Side-chain substitutions in a minibinder against a bacteriocin immunity protein

The target is a bacteriocin immunity protein from Lactobacillaceae, or possibly one domain of it.

Target sequence: MTTSIQSIQVILAKMQAALDDPAVADRPELTHLLQQQRGRLNSGDYGTELRHLQGLLSRYALTHAFDVPSSVQRLNVELIRQLRGFDVLLATQR

Starting binder sequence: SEERRQREIESAKGMFESKRERLIELKRSEEAGSPEGKREIEKTTLALLNIFPFLEKQGAPDIEEIKRELEEVLRL

Structure prediction before any mutation:
């Protein structure tokens, strides 16, 4: 069994968490981006669509001084982890 | 273009420094242990964790210094 099925489920869960976040609901550009990309991840080539989503989120964050909802930042950290194979250091207040 | 890349590096470095300074302030605050303080610390930490990989991807020449600064503030 490949880990890619579990990896997809993690991304989809974090995308849904962002779509459920009231802070995201106040940002229609972000809501539309996430809804559109969720559909593409379900039907497209995973690696290609993952890179596309990661790029869109980083570009959005850059143009908003990285003042974006935490749910979106967590999603982007996971995207970076899967694309780069990095153990992303999450400073989870542990 | 190279000019756009350099402007984006410069902009993101400013954002990194601003968030780093904010995180230091939050962690030194009397309210750092409060629910509100913990939420702000997490949010600011996540911003740094998003900015750093962007700077790395764009090829910031001083990325190793930026990494050290990140590691230092996370240890506070």

Every structure and outcome here reflects how a computer model sees the interface, and none comes from an experiment.

The first variant is K19I+E42L. The binder's K19, in helix 1, forms a salt bridge with the target's D67, and E42, in helix 2, forms one with the target's R74. The predicted effect is strongly negative, and the model can no longer place the binder with confidence. Hydrophobic side chains cannot replace either charge pairing, which probably explains the loss, though the two substitutions can't be judged separately. The starting sequence remains the working design.

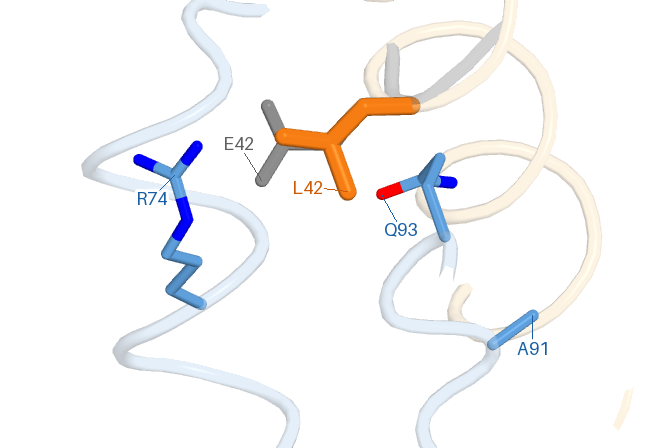
E42L laid onto the earlier design's pose near the target's R74, A91 and Q93, with the old side chain gray, the new one orange and target residues blue. Only one of the repeated predictions is pictured each time, with dashes for its possible hydrogen bonds; only those that persist from model to model count as bonds in the text.

Next, L46A changes a helix 2 leucine that rests against the target's Q73 and R74. This has a large negative predicted effect, again with no reliable binding pose. Those polar target residues have nonpolar stretches that a leucine can cover, and alanine is likely too short to do so. L46 stays.

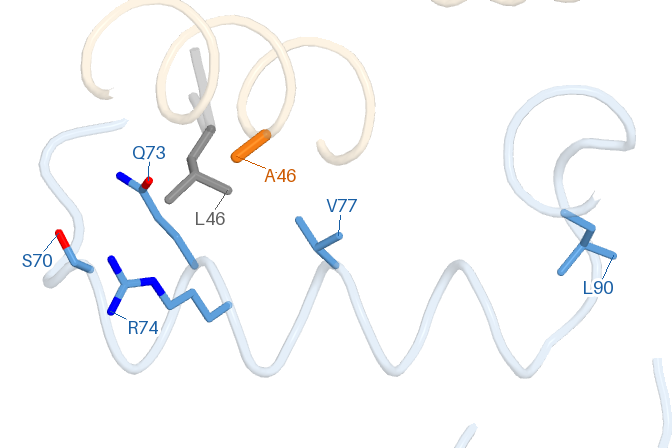
L46A with the target's S70, Q73, R74, V77 and L90.

I41Q+L49M alters two helix 2 positions: I41 has no consistent contact with the target, while L49 touches the target's L90. The predicted effect is neutral. Q41 also stays clear, and M49 reaches the target's V77, F86 and L90, but the backbone hydrogen bond from the binder's P53 to the target's R84 disappears. Wider hydrophobic contact brings no net gain here, and neither substitution is kept.

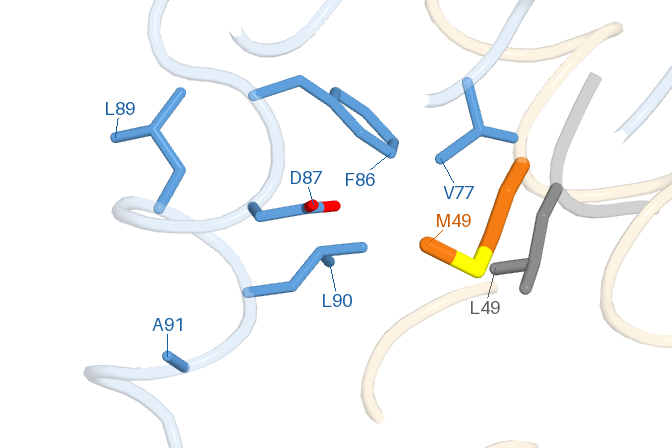
L49M beside target residues including V77, F86 and L90.

E56W replaces a helix 2 glutamate that pairs with the target's R84. In the prediction, the effect is neutral. The tryptophan finds no lasting contact, and the P53 backbone hydrogen bond to R84 goes along with the salt bridge. These links to R84 seem dispensable, but with nothing gained, the working design keeps E56.

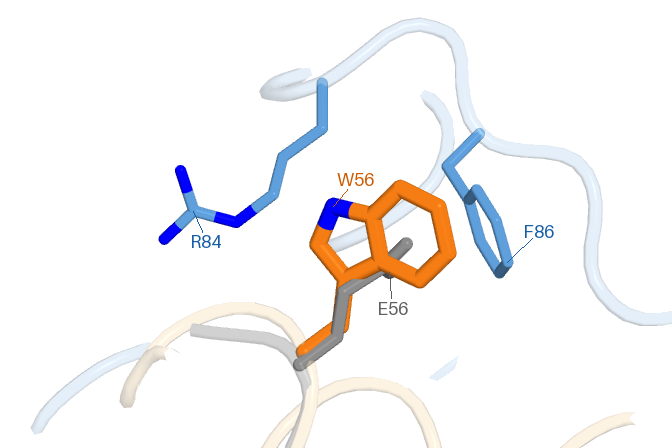
E56W near the target's R84 and F86.

In helix 1, E8D shortens a side chain that forms a salt bridge with the target's R59 and leans on its L62. The predicted effect is positive. D8 has the same partners, so the contacts alone don't explain the gain. One possibility is that aspartate, with one fewer methylene, holds its charge near R59 with less flexibility to give up. E8D enters the working design.

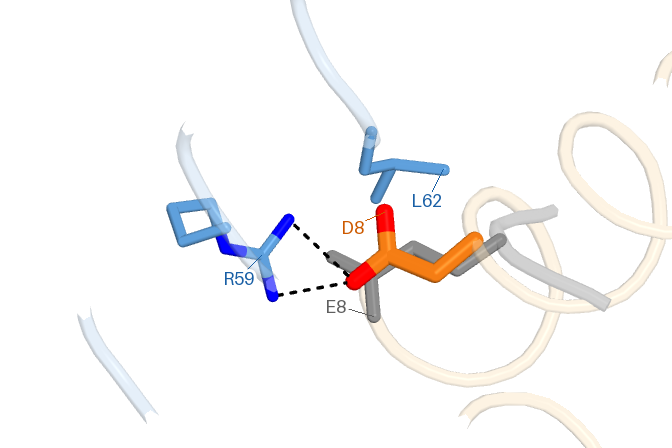
E8D with the target's R59 and L62.

K67R swaps one basic residue for another in the binder's helix 3, at a position with no regular target contact. The model predicts a neutral effect. The arginine doesn't engage the target either, and the P53 backbone hydrogen bond drops out again without an apparent cost. The substitution is left behind.

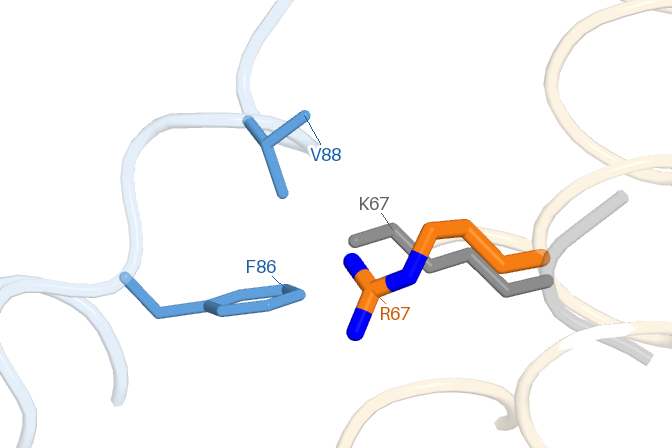
K67R with the target's F86 and V88.

L49R puts a charge on helix 2, where L49 lies against the target's T92 in the current model. Here the predicted effect is negative. R49 only grazes the target's V77, and the P53 backbone hydrogen bond is absent. Since neutral variants lose that bond too, the likelier problem is a long, charged side chain next to a largely hydrophobic patch. The leucine is retained.

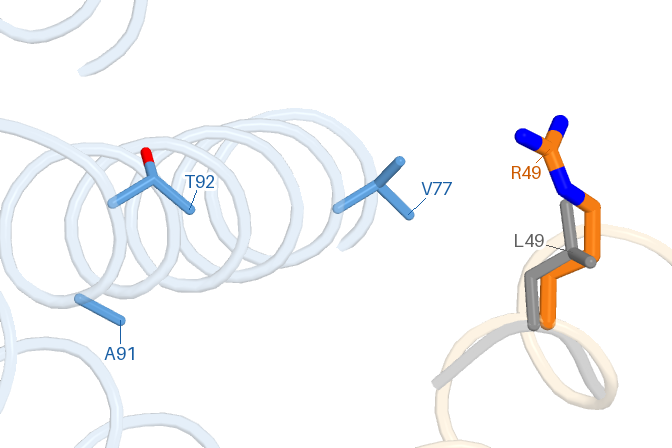
L49R near the target's V77, A91 and T92.

F54Y adds a hydroxyl to a helix 2 ring that sits against the target's L62 and F66. The result is a strongly negative predicted effect. Y54 still meets L62 but loses F66, and the P53 backbone hydrogen bond is gone as well. The site probably fits phenylalanine closely, so that even one extra polar group disturbs how the ring sits. F54 stays.

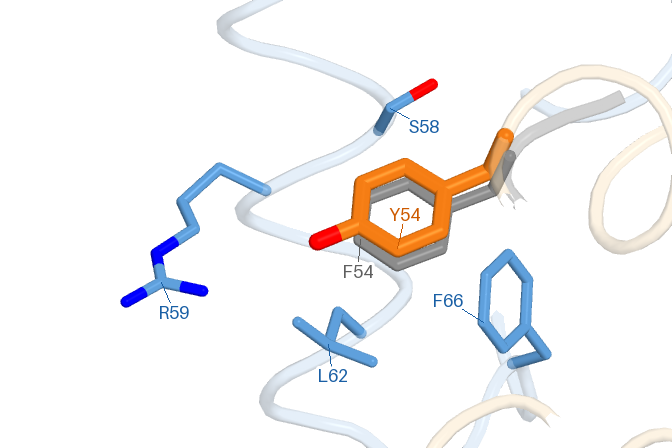
F54Y among the target's S58, R59, L62 and F66.

With R4Q, the binder gives up a helix 1 arginine that lies close to another positive charge, the target's R59. The predicted effect is neutral. Q4 makes no stable contact, and removing the apparent repulsion doesn't help, perhaps because solvent already screens two flexible arginines. The working design keeps R4.

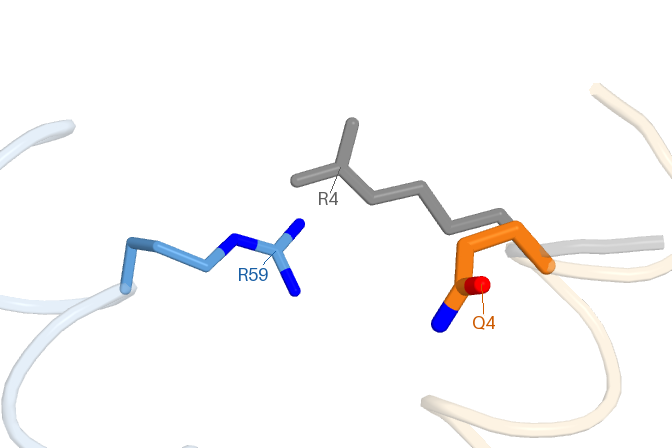
R4Q near the target's R59.

M15F+P53L makes a substitution in each of the first two helices. M15 nestles against the target's L62, A65 and F66, while P53 touches the target's I80 and V88 and makes the backbone hydrogen bond to R84. Together they have a positive predicted effect. F15 keeps the methionine's partners, and L53 holds on to I80 but not V88 or R84. A rigid ring may fill the hydrophobic patch better, or replacing proline may steady helix 2, but this variant can't say which matters. Both join E8D in the working design.

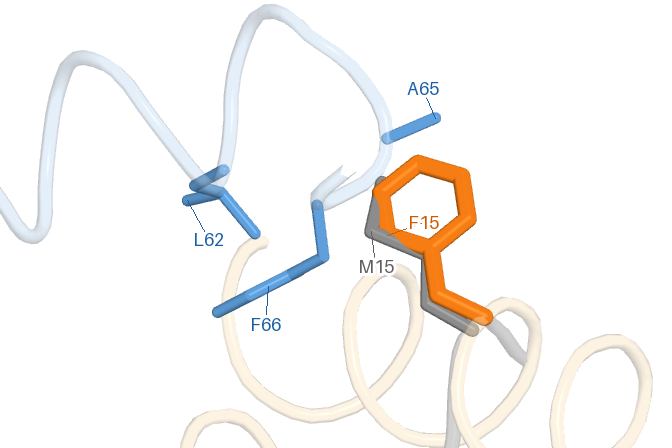
M15F against the target's L62, A65 and F66.

E64A removes a charge from the binder's helix 3, where E64 has no persistent target contact. Its predicted effect comes out neutral. A64 is also away from the interface, so there is probably little for it to change, and it isn't adopted.

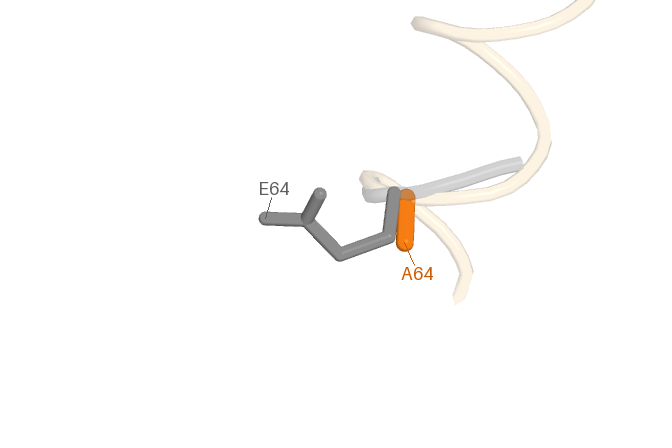
E64A, with no target residue close enough to be drawn.

S11A takes the hydroxyl off a helix 1 serine that just brushes the target's L62. Neutral is the predicted effect here too. Alanine makes the same faint contact, suggesting that the hydroxyl contributes little and that neither small side chain reaches far enough to matter. S11 remains.

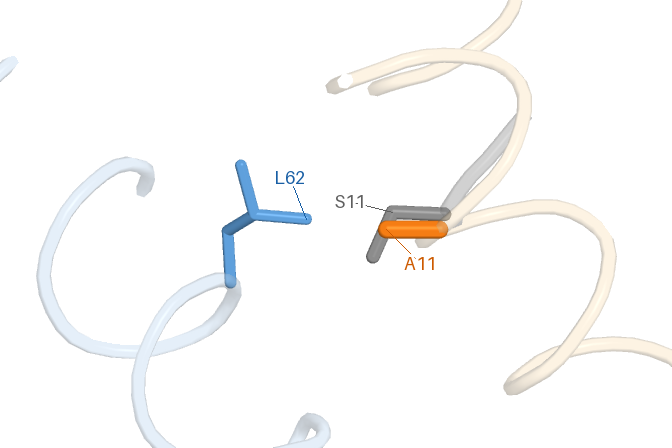
S11A beside the target's L62.

S11A+F52Y repeats that substitution at the edge of the target's L62 and adds one at F52, a helix 2 residue with no dependable target contact. The pair has a neutral predicted effect. A11 again skims L62, and Y52 stays off the target. The contrast with F54Y suggests that an added hydroxyl is tolerated when the ring isn't part of the interface. Neither substitution is carried forward.

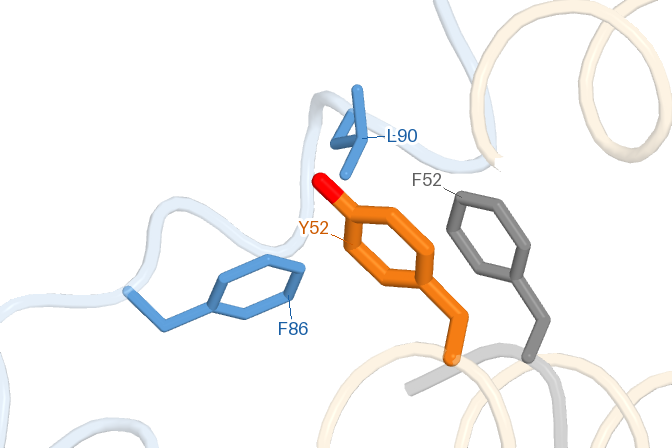
F52Y with the target's F86 and L90.

I51D introduces an acid in helix 2, where the isoleucine presses against the target's F66. The predicted effect is sharply negative, and no trustworthy pose emerges. Aspartate likely takes away the hydrophobic cover for F66 while forcing a charge against its ring. The working design keeps I51.

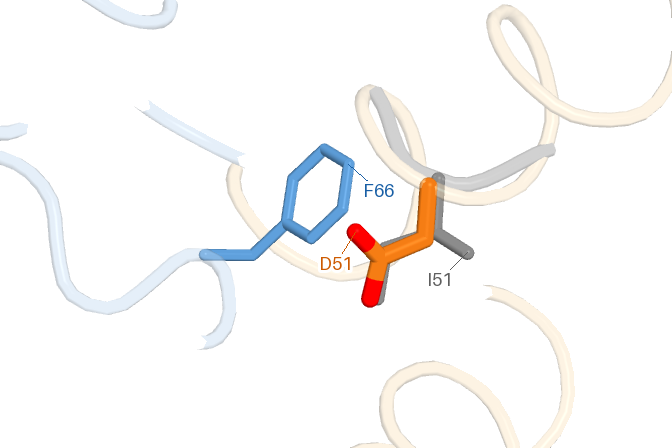
I51D laid onto the earlier design's pose, next to the target's F66.

F15L+L49T makes two side chains smaller. F15 in helix 1 covers the target's L62, A65 and F66, and L49 in helix 2 now contacts the target's V77. Overall, the predicted effect is neutral. L15 retains A65 and F66 but lets go of L62, and T49 has no firm contact. Unless the two effects cancel, position 15 doesn't require an aromatic ring and the packing at 49 is optional. The working design is unchanged.

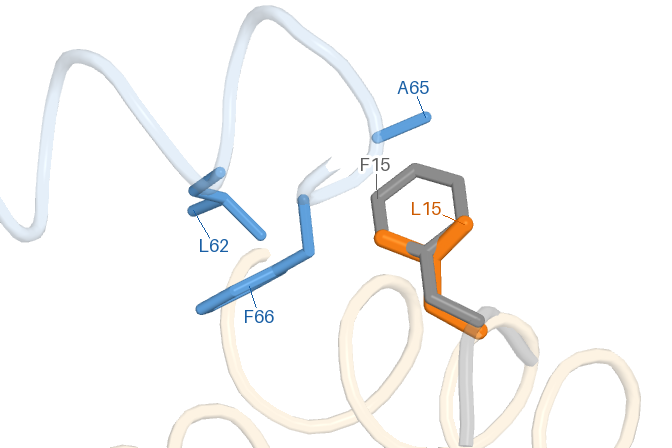
F15L with the target's L62, A65 and F66.

I51A+F54M changes neighbors on one face of helix 2. I51 contacts the target's F66, and F54 lies against its S58, L62 and F66. For this pair the predicted effect is strongly negative. A51 still touches F66 and M54 touches L62 and F66, but the pose shifts and the binder's N50 loses its hydrogen bond to the backbone of the target's Q73. Either substitution could be responsible. Both residues are still nonpolar, so size and shape probably matter here as well as hydrophobicity. Neither is kept.

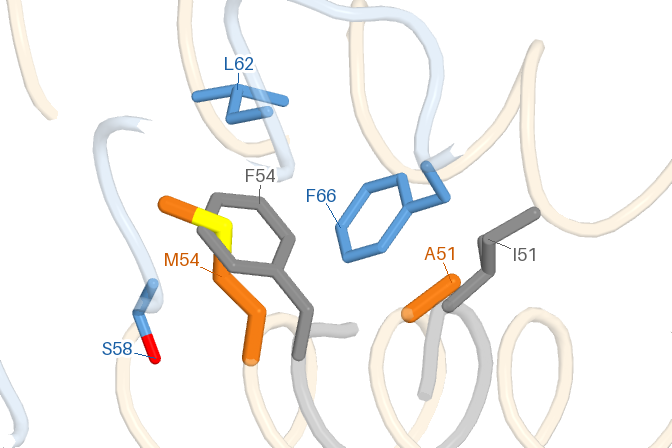
F54M and I51A with the target's S58, L62 and F66.

L46A is now tried in the current working design, where this helix 2 leucine spans the target's S70, Q73 and R74. As before, the predicted effect is strongly negative. This time there is a pose to inspect, and A46 reaches only Q73. That supports the idea that leucine's bulk is needed to cover this stretch, even with the gains made elsewhere. L46 stays.

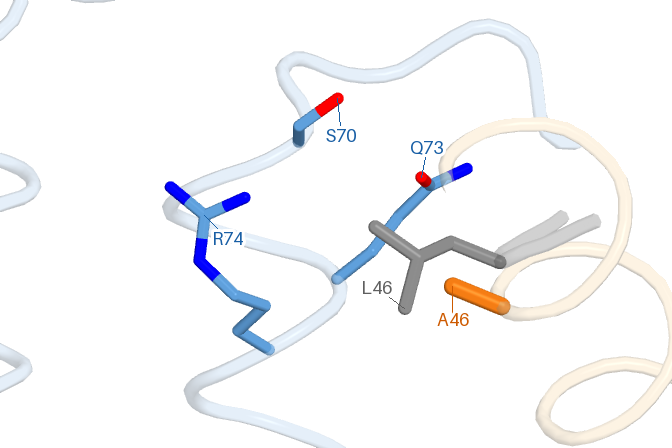
L46A with the target's S70, Q73 and R74.

The best design overall is the starting binder with E8D+M15F+P53L. It is predicted to improve on the start, and its interface is modelled with confidence.

Final binder sequence: SEERRQRDIESAKGFFESKRERLIELKRSEEAGSPEGKREIEKTTLALLNIFLFLEKQGAPDIEEIKRELEEVLRL

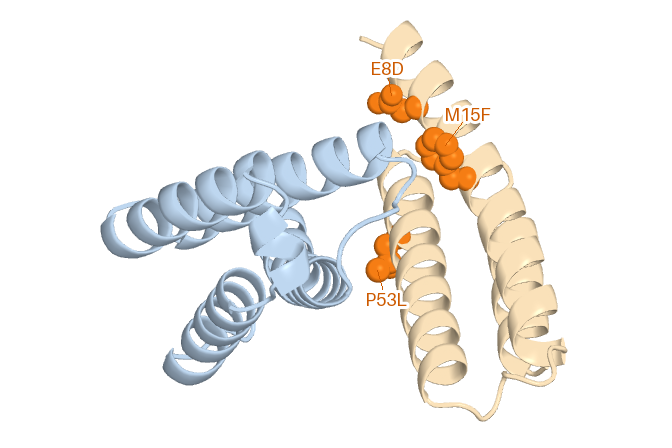
The whole final complex, with the target pale blue, the binder pale orange and side chains that differ from the start as orange spheres.

Against this target, the predictions favor well-fitted hydrophobic cover for the target's L62, A65 and F66. On the binder, that means phenylalanine at 54, isoleucine at 51 and a sizable nonpolar residue at 15, where leucine also appears acceptable. They also favor leucine at 46, across the target's S70, Q73 and R74. The binder's N50 hydrogen bonds to the target's N76 and Q73 backbone and looks worth preserving, although it is never substituted. Leucine at 53, against the target's I80, is favored in combination with F15.

Around this core, the predictions favor complementary charges: aspartate over glutamate at binder position 8 for the target's R59, and K19 and E42, tested only together, for its D67 and R74. The salt bridge to the target's R84 seems optional, and the substitutions tried at binder positions 4, 11, 41, 52, 64 and 67 make little difference. The things to avoid are alanine at 46, arginine at 49, aspartate at 51, tyrosine at 54, changing 51 and 54 together to smaller side chains, and replacing both K19 and E42 with hydrophobic residues.